The target is signal peptidase I from a Chloroflexota bacterium, possibly a single domain of it: MLRRLRALLPFDRFIVEGESMTPSVSPGERVFVNRAAYWFGPPKAGDLVVLRDPRKPERLLIKRIDEAHGNSFEVAGDNVDASTDSRTFGPVPADLILGKVWFRY

The starting design is a 94-residue minibinder: GVTIEVELDENNIVTIKEDDDEETEEETFDLDDSIEIEHEFKASKGLFFVNVQRGNGMVLVIAAFYDPEEDELKLKAALFNAKQIKPTFKFEVD

The predicted pose of the binder on its target:
């Protein structure tokens, strides 16, 4: 789960509010998201991304891409026990992926 | 202050030059088989992050600086034509 901070084009900043990506990203940490990351190529396995929850589209999630299948992506949290991800809602289409997490700060 | 310069040559070699008040450093990267380079370094005033992306005949350079004492983030981005000879990106903070 994410809470949006002030947007800077073509970038976004978020505060992480959940445990699904621990220990890679912890609650209270801020992430800087590059929305230009996929202008020149598709998301790849291993990318840490911000996406819309396909079950609740107003909600933003942070997950890691496990597998890419054309224009569909399997996503997972790094904290398996605390993550609702593609194991529950299946692969997500590329248009739900908002950007690539670049760094934490 | 601290200055970052990013140069791209005709062989897709990216040079990142880092000049802070105490020392100057330089690192090079090969962008031939990658669409993206991510590089970070610690400077005396905070953390720098550099991202270089290539595609569609273009090169995008993004630099960010985080000042932990002021809790501030500064950014600069530039878009270059990939055929441009020796494009130079420069980002300076106090």
């Amino acid at each position: 789960m994410l809470r949006r901070l002030r947007a800077l084009l073509p970038f976004d900043r978020f505060i992480v509010e959940g445990e699904s990506m621990t220990p890679s990203v912890s609650p209270g940490e801020r992430v800087f998201v590059n929305r230009a990351a996929y202008w020149f190529g598709p998301p790849k396995a291993g990318d840490l991304v911000v996406l819309r929850d396909p079950r609740k589209p107003e909600r933003l999630l942070i997950k890691r891409i496990d597998e890419a299948h054309g224009n569909s992506f399997e996503v997972a949290g790094d904290n398996v026990d605390a993550s609702t991800d593609s194991r529950t809602f299946g692969p997500v289409p590329a248009d739900l992926i908002l950007g690539k997490v670049w760094f934490r700060y | 202050g601290v200055t970052i310069e990013v140069e791209l040559d005709e062989n897709n070699i990216v040079t990142i030059k880092e000049d802070d008040d105490e020392e100057t450093e330089e690192e090079t990267f090969d962008l031939d088989d990658s669409i993206e380079i991510e590089h970070e370094f610690k400077a005396s005033k905070g953390l720098f992050f550099v991202n270089v992306q290539r595609g569609n005949g273009m090169v995008l350079v993004i630099a960010a600086f985080y000042d932990p004492e002021e809790d501030e983030l500064k950014l600069k981005a530039a878009l270059f034509n990939a055929k441009q000879i020796k494009p130079t990106f420069k980002f300076e903070v106090d």

The site is a stretch of target strands and loops rich in aromatic residues, including Phe11, Phe32, Trp39, Phe40, Trp102, Phe103 and Tyr105. The binder meets it with strands 4 to 7, laying mostly hydrophobic side chains against those rings. Binder Glu36 and Glu38 also form salt bridges with target Lys100, as binder Asp71 does with target Arg30. All structures and outcomes here are predicted, not measured.

The first design changes glutamate 38 to aspartate and leucine 60 to isoleucine, which, per the model, probably lowers affinity sharply. In the starting design, Glu38 on strand 4 reaches target Lys100 and Trp102, while Leu60 on strand 6 rests against target Trp39. The variant cannot be placed reliably. Aspartate's shorter reach and isoleucine's branching near the backbone are both possible causes.

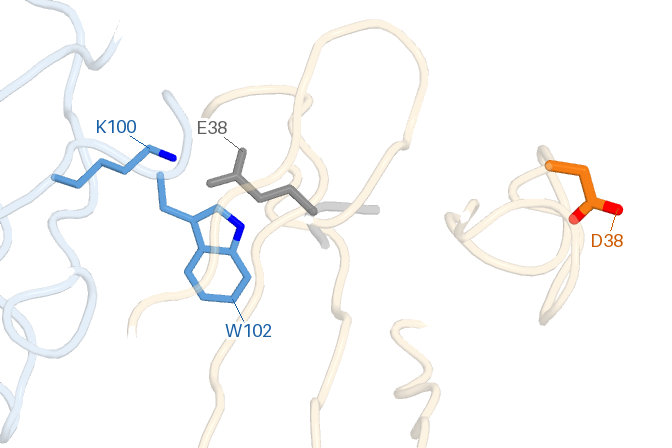
Glutamate 38 to aspartate is overlaid on the earlier pose beside target Lys100 and Trp102, with the old side chain gray, the new one orange and target residues blue. Here and below, any dashes link polar atoms that lie close in one sampled model; the text goes by what most predictions agree on, which may be fewer bonds.

Changing glutamate 38 to aspartate and asparagine 51 to aspartate probably impairs binding. Asp51 on strand 5 keeps the asparagine's contact with target Trp102, but Asp38 only grazes that ring and loses the salt bridge to target Lys100. Elsewhere, binder Leu75 gains target Phe11 and binder Asn56 loses target Phe40. Position 38 seems to need length as well as charge.

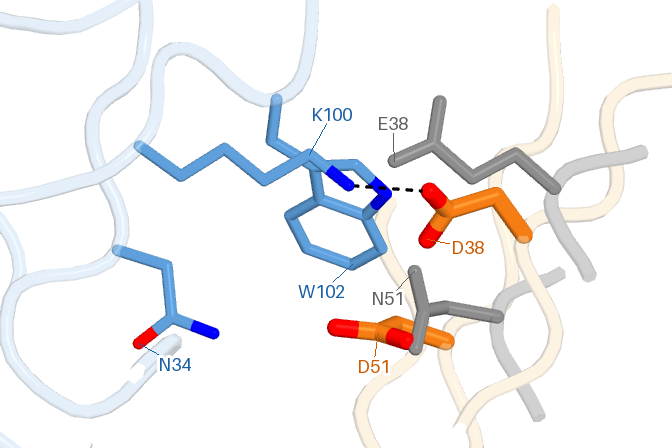
Glutamate 38 to aspartate and asparagine 51 to aspartate appear with target Asn34, Lys100 and Trp102.

Our model suggests that changing asparagine 51 to valine and leucine 79 to glycine hinders recognition of the target. Asn51 lies against target Trp102 beforehand, whereas Leu79 on strand 7 only brushes target Phe40. No dependable pose emerges. Glycine tends to weaken strands, so the cost could lie in the fold as well as the interface.

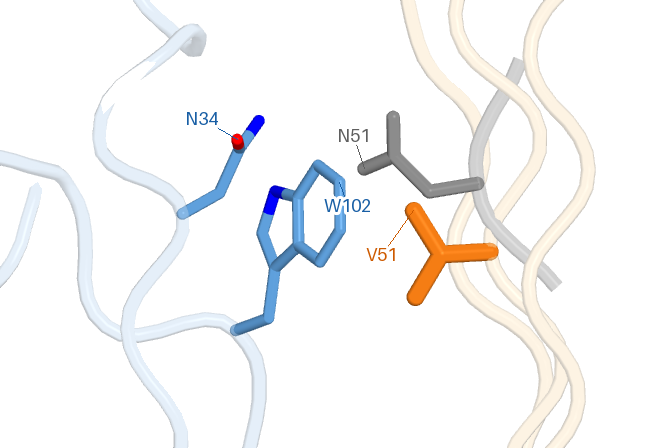
Asparagine 51 to valine is shown beside target Asn34 and Trp102.

Per the model, changing glutamine 53 to asparagine and glycine 55 to valine probably lowers affinity greatly. Both original residues sit on strand 5 by target Phe40, Gln53 in close contact and Gly55 hardly touching. The variant's placement is uncertain, but a shorter amide may fall short of the ring, or valine may crowd it. The starting sequence remains the working design.

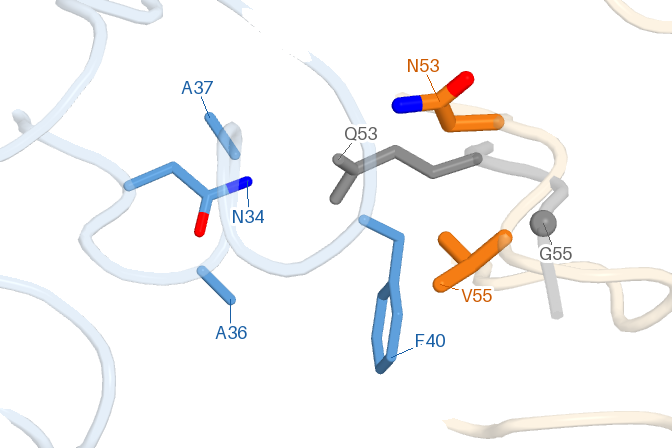
Glutamine 53 to asparagine and glycine 55 to valine appear with target Asn34, Ala36, Ala37 and Phe40.

Changing glutamate 70 to aspartate and alanine 77 to phenylalanine is predicted to improve binding. Loop position 70 makes no lasting target contact with either residue. Ala77 on strand 7 makes none either, but Phe77 reaches target Pro10 and Phe11, and binder Leu75 also gains Phe11. The added hydrophobic contact is the likelier explanation, although neither change is tested alone. Both enter the working design.

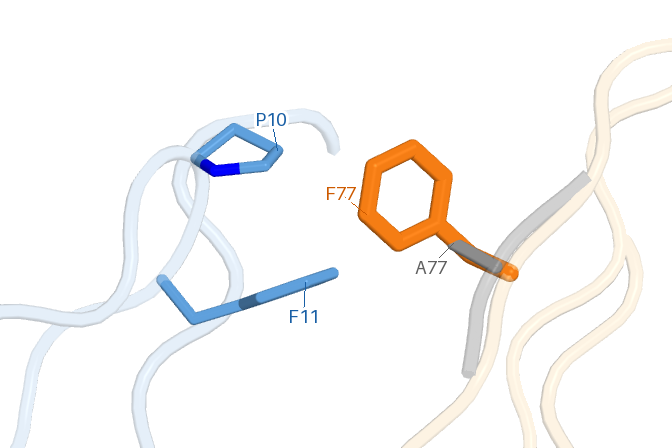
Alanine 77 to phenylalanine is shown beside target Pro10 and Phe11.

Our model suggests that changing serine 34 to aspartate, glycine 55 to phenylalanine and tyrosine 66 to phenylalanine severely hinders recognition. Beforehand, Ser34 has no stable partner, Gly55 skims target Phe40, and Tyr66 on strand 6 hydrogen-bonds to target Arg30 while lying against Tyr105. Phenylalanine lacks tyrosine's hydroxyl, but without a trustworthy pose that loss cannot be separated from new charge at 34 or bulk at 55.

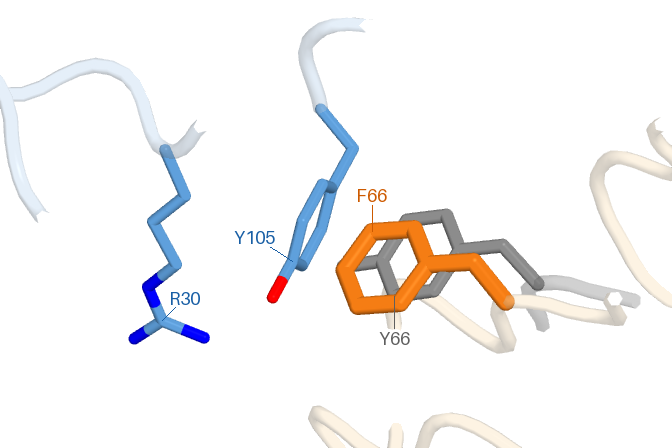
Tyrosine 66 to phenylalanine is shown beside target Arg30 and Tyr105.

The next design changes glutamine 53 to glutamate, isoleucine 62 to lysine and alanine 63 to lysine, and its modelled affinity falls steeply. In the working design, Gln53 now hydrogen-bonds to target Asn34 and the Ala36 backbone. On strand 6, Ile62 contacts target Phe11 and Trp102, and Ala63 grazes Trp102. No reliable complex forms in the model, plausibly because glutamate lacks the amide's donor group and lysine's charge is costly to bury.

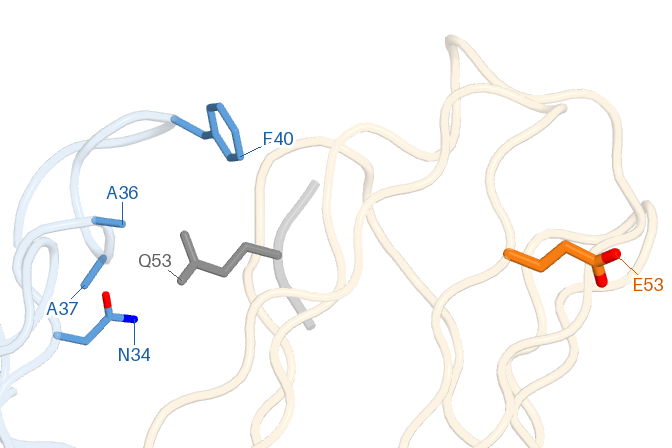
Glutamine 53 to glutamate is overlaid on the earlier pose beside target Asn34, Ala36, Ala37 and Phe40.

Changing phenylalanine 49 to leucine and isoleucine 62 to arginine is expected to impair binding badly. Phe49 on strand 5 lies against target Trp102 and Phe103, and Ile62 shares Trp102 with it. The new contacts are uncertain, but the pair removes a ring and adds a long, charged side chain at the same aromatic patch.

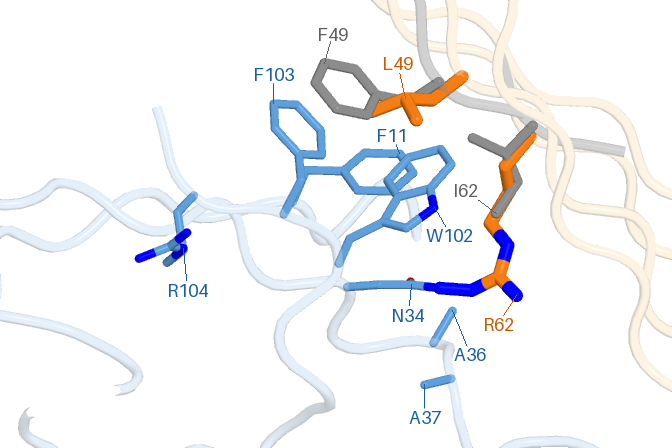
Isoleucine 62 to arginine and phenylalanine 49 to leucine appear with target residues including Phe11, Trp102 and Phe103.

Our model suggests that changing isoleucine 62 to glutamate and aspartate 71 to serine strongly hinders recognition. Glu62 still touches target Phe11 and Trp102 and gains a hydrogen bond to target Asn34, which binder Gln53 loses. Target Arg30 loses both its salt bridge to position 71 and its hydrogen bond to binder Tyr66, and binder Glu38 slips off Trp102. Those losses, and a carboxylate among hydrophobic rings, may outweigh the new bond.

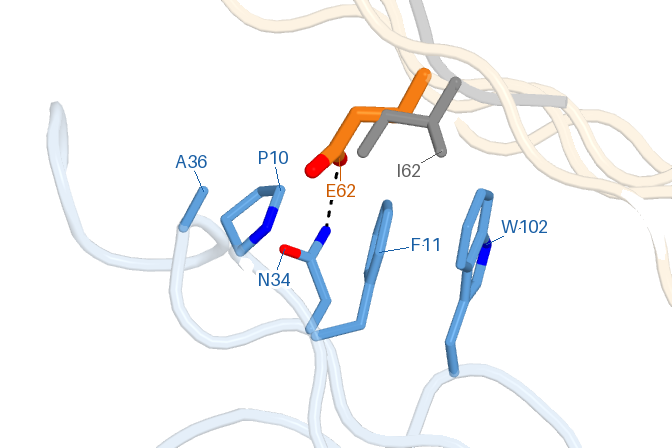
Isoleucine 62 to glutamate is shown with target Pro10, Phe11, Asn34, Ala36 and Trp102.

Per the model, changing phenylalanine 49 to glutamate, arginine 54 to glutamate and leucine 73 to isoleucine probably lowers affinity a great deal. Arg54 only brushes target Phe40, but Phe49 covers target Trp102 and Phe103, and Leu73 on strand 7 meets target Phe32, Phe103 and Tyr105. With no convincing pose, trading a ring for a charge at 49 is a reasonable but unproven suspect.

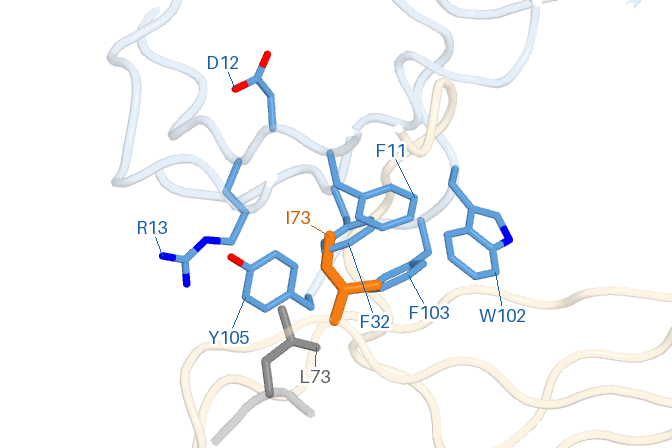
Leucine 73 to isoleucine is overlaid on the earlier pose among target residues including Phe32, Phe103 and Tyr105.

Changing glutamine 53 to isoleucine and methionine 58 to glutamate is predicted to impair binding severely. Isoleucine cannot make the glutamine's hydrogen bonds to target Asn34 and Ala36, and glutamate puts a charge where Met58 on strand 6 skims target Phe40. Either could matter, though the variant has no dependable pose to check.

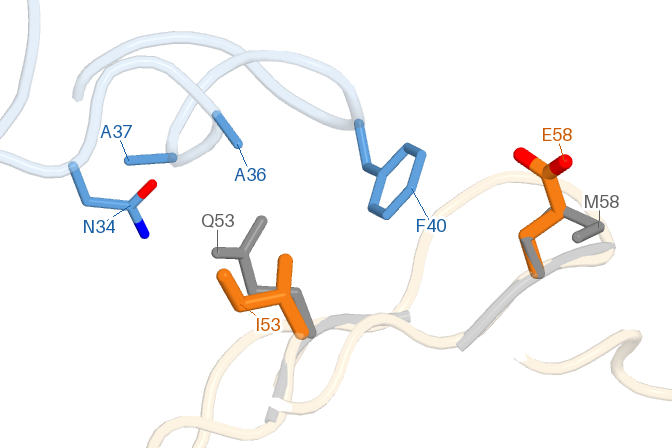
Glutamine 53 to isoleucine and methionine 58 to glutamate are overlaid on the earlier pose beside target Asn34, Ala36, Ala37 and Phe40.

Our model suggests that changing glutamate 36 to isoleucine and alanine 64 to valine enhances recognition. Position 36 on strand 4 trades its salt bridge with target Lys100 for contact with target Ala37. Val64 on strand 6 keeps target Trp102 and Phe103 and adds Phe32, although binder Leu73 loses Phe103 and binder Leu75 loses Phe32. Both new residues suit strands and may fill the interface more snugly. The working design takes both.

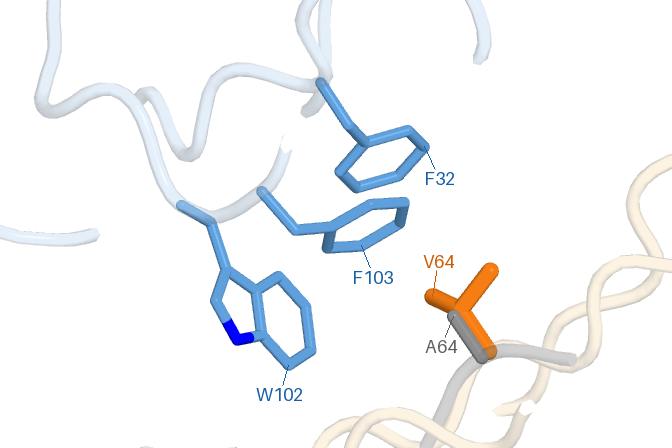
Alanine 64 to valine is shown with target Phe32, Trp102 and Phe103.

Per the model, changing leucine 60 to phenylalanine, isoleucine 62 to serine and tyrosine 66 to phenylalanine probably boosts affinity. Leu60 by now only grazes the target, whereas Phe60 settles against target Phe11, Ala36 and Trp39. Ser62 retains target Phe11 and Trp102, and its small size may leave room for the new ring. Phe66 keeps target Tyr105 but gives up the Arg30 hydrogen bond. Binder Ser34 gains a hydrogen bond to the backbone of target Phe40, a residue that binder Met58 now contacts too. All three changes carry forward, their separate contributions unknown.

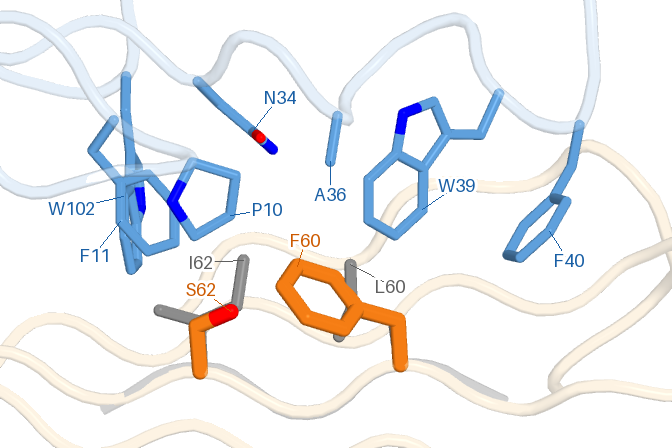
Leucine 60 to phenylalanine and isoleucine 62 to serine appear with target residues including Phe11, Ala36, Trp39 and Trp102.

Changing glutamate 38 to phenylalanine and phenylalanine 60 to tyrosine is expected to impair binding greatly. The model cannot settle on a pose. Phe38 has no charge to pair with target Lys100, and Tyr60 brings a hydroxyl to the nonpolar patch of target Phe11, Ala36 and Trp39, so either could be responsible.

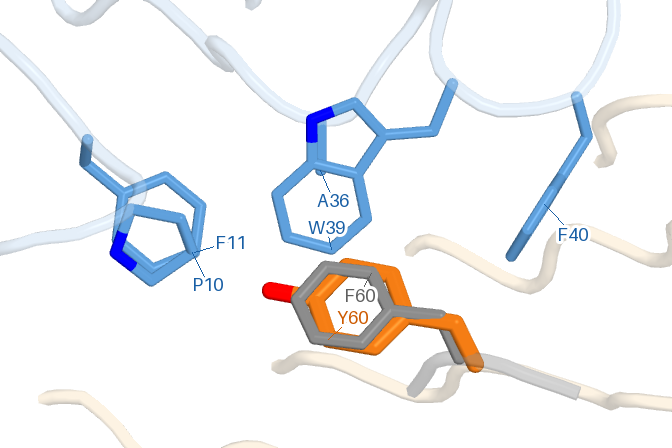
Phenylalanine 60 to tyrosine is shown with target Pro10, Phe11, Ala36, Trp39 and Phe40.

Our model suggests that changing arginine 54 to glutamate, phenylalanine 60 to serine and leucine 75 to valine strongly hinders recognition. Position 54 stays marginal, and Val75 adds target Leu8 and Phe32 to its Phe11 contact. Ser60, however, loses the ring's contacts and merely brushes target Phe40. Binder Ser34 also loses its hydrogen bonds, and binder Ile36 leaves target Ala37. Removing the ring may loosen this whole side of the interface.

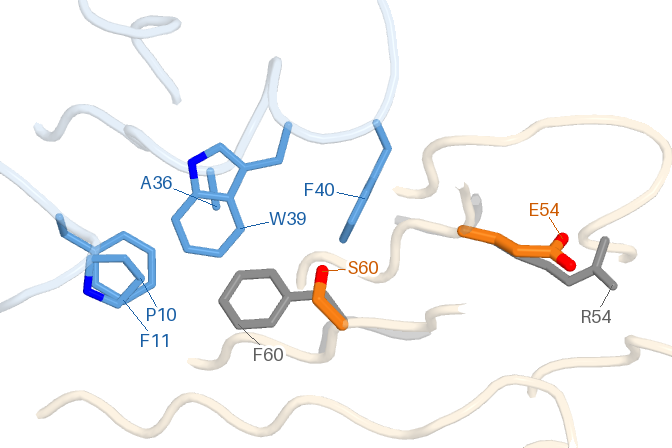
Phenylalanine 60 to serine and arginine 54 to glutamate appear with target Pro10, Phe11, Ala36, Trp39 and Phe40.

Per the model, changing glutamate 38 to tyrosine and leucine 73 to phenylalanine probably lowers affinity sharply. Tyr38 touches target Lys100 and Trp102 and hydrogen-bonds to target Asn34, but the salt bridge is gone. Phe73 keeps target Phe32 and Tyr105 and adds Leu8, Arg13 and Phe103. Meanwhile, binder Phe60 loses target Phe11, binder Ser62 loses Trp102, and binder Ser34 loses its bond to target Phe40. The larger rings may gain their contacts at the expense of the overall fit.

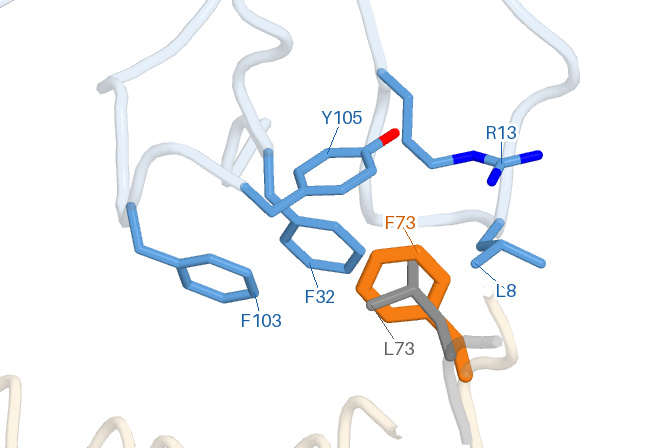
Leucine 73 to phenylalanine is shown with target Leu8, Arg13, Phe32, Phe103 and Tyr105.

The best design overall carries Ile36, Phe60, Ser62, Val64, Phe66, Asp70 and Phe77. Its interface is confidently modelled, and it is predicted to bind far better than the start.

Its sequence is: GVTIEVELDENNIVTIKEDDDEETEEETFDLDDSIIIEHEFKASKGLFFVNVQRGNGMVFVSAVFFDPEDDELKLKFALFNAKQIKPTFKFEVD

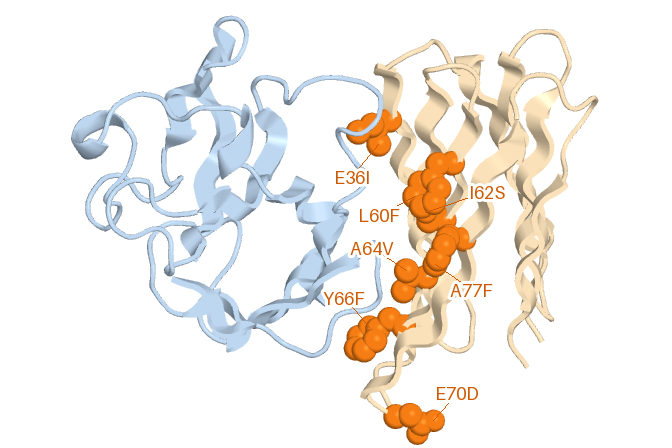
The whole final complex shows the target in pale blue and the binder in pale orange, with side chains that differ from the start as orange spheres.

The predictions favor a largely hydrophobic binder sheet fitted to the target's aromatic residues. Binder Phe49 and a compact Val64 cover target Trp102 and Phe103, while phenylalanines at binder positions 60 and 77, with Leu75, gather around target Phe11. Binder Leu73 and a ring at 66 meet target Tyr105, and binder Ile36 meets target Ala37. Position 62 appears to need an uncharged side chain, such as isoleucine, or serine alongside Phe60.

The favored polar contacts are a full-length glutamate at 38 for target Lys100, glutamine at 53 for target Asn34 and Ala36, aspartate at 71 for target Arg30, and serine at 34 for target Phe40 and Lys44. The salt bridge at binder position 36 and the hydroxyl at 66 appear dispensable. Because every change is tested in company, the cautions are inferences: in the binder, avoid charge at 49 or 62, bulk at 55, polar groups at 60, and replacing Glu38 or Gln53.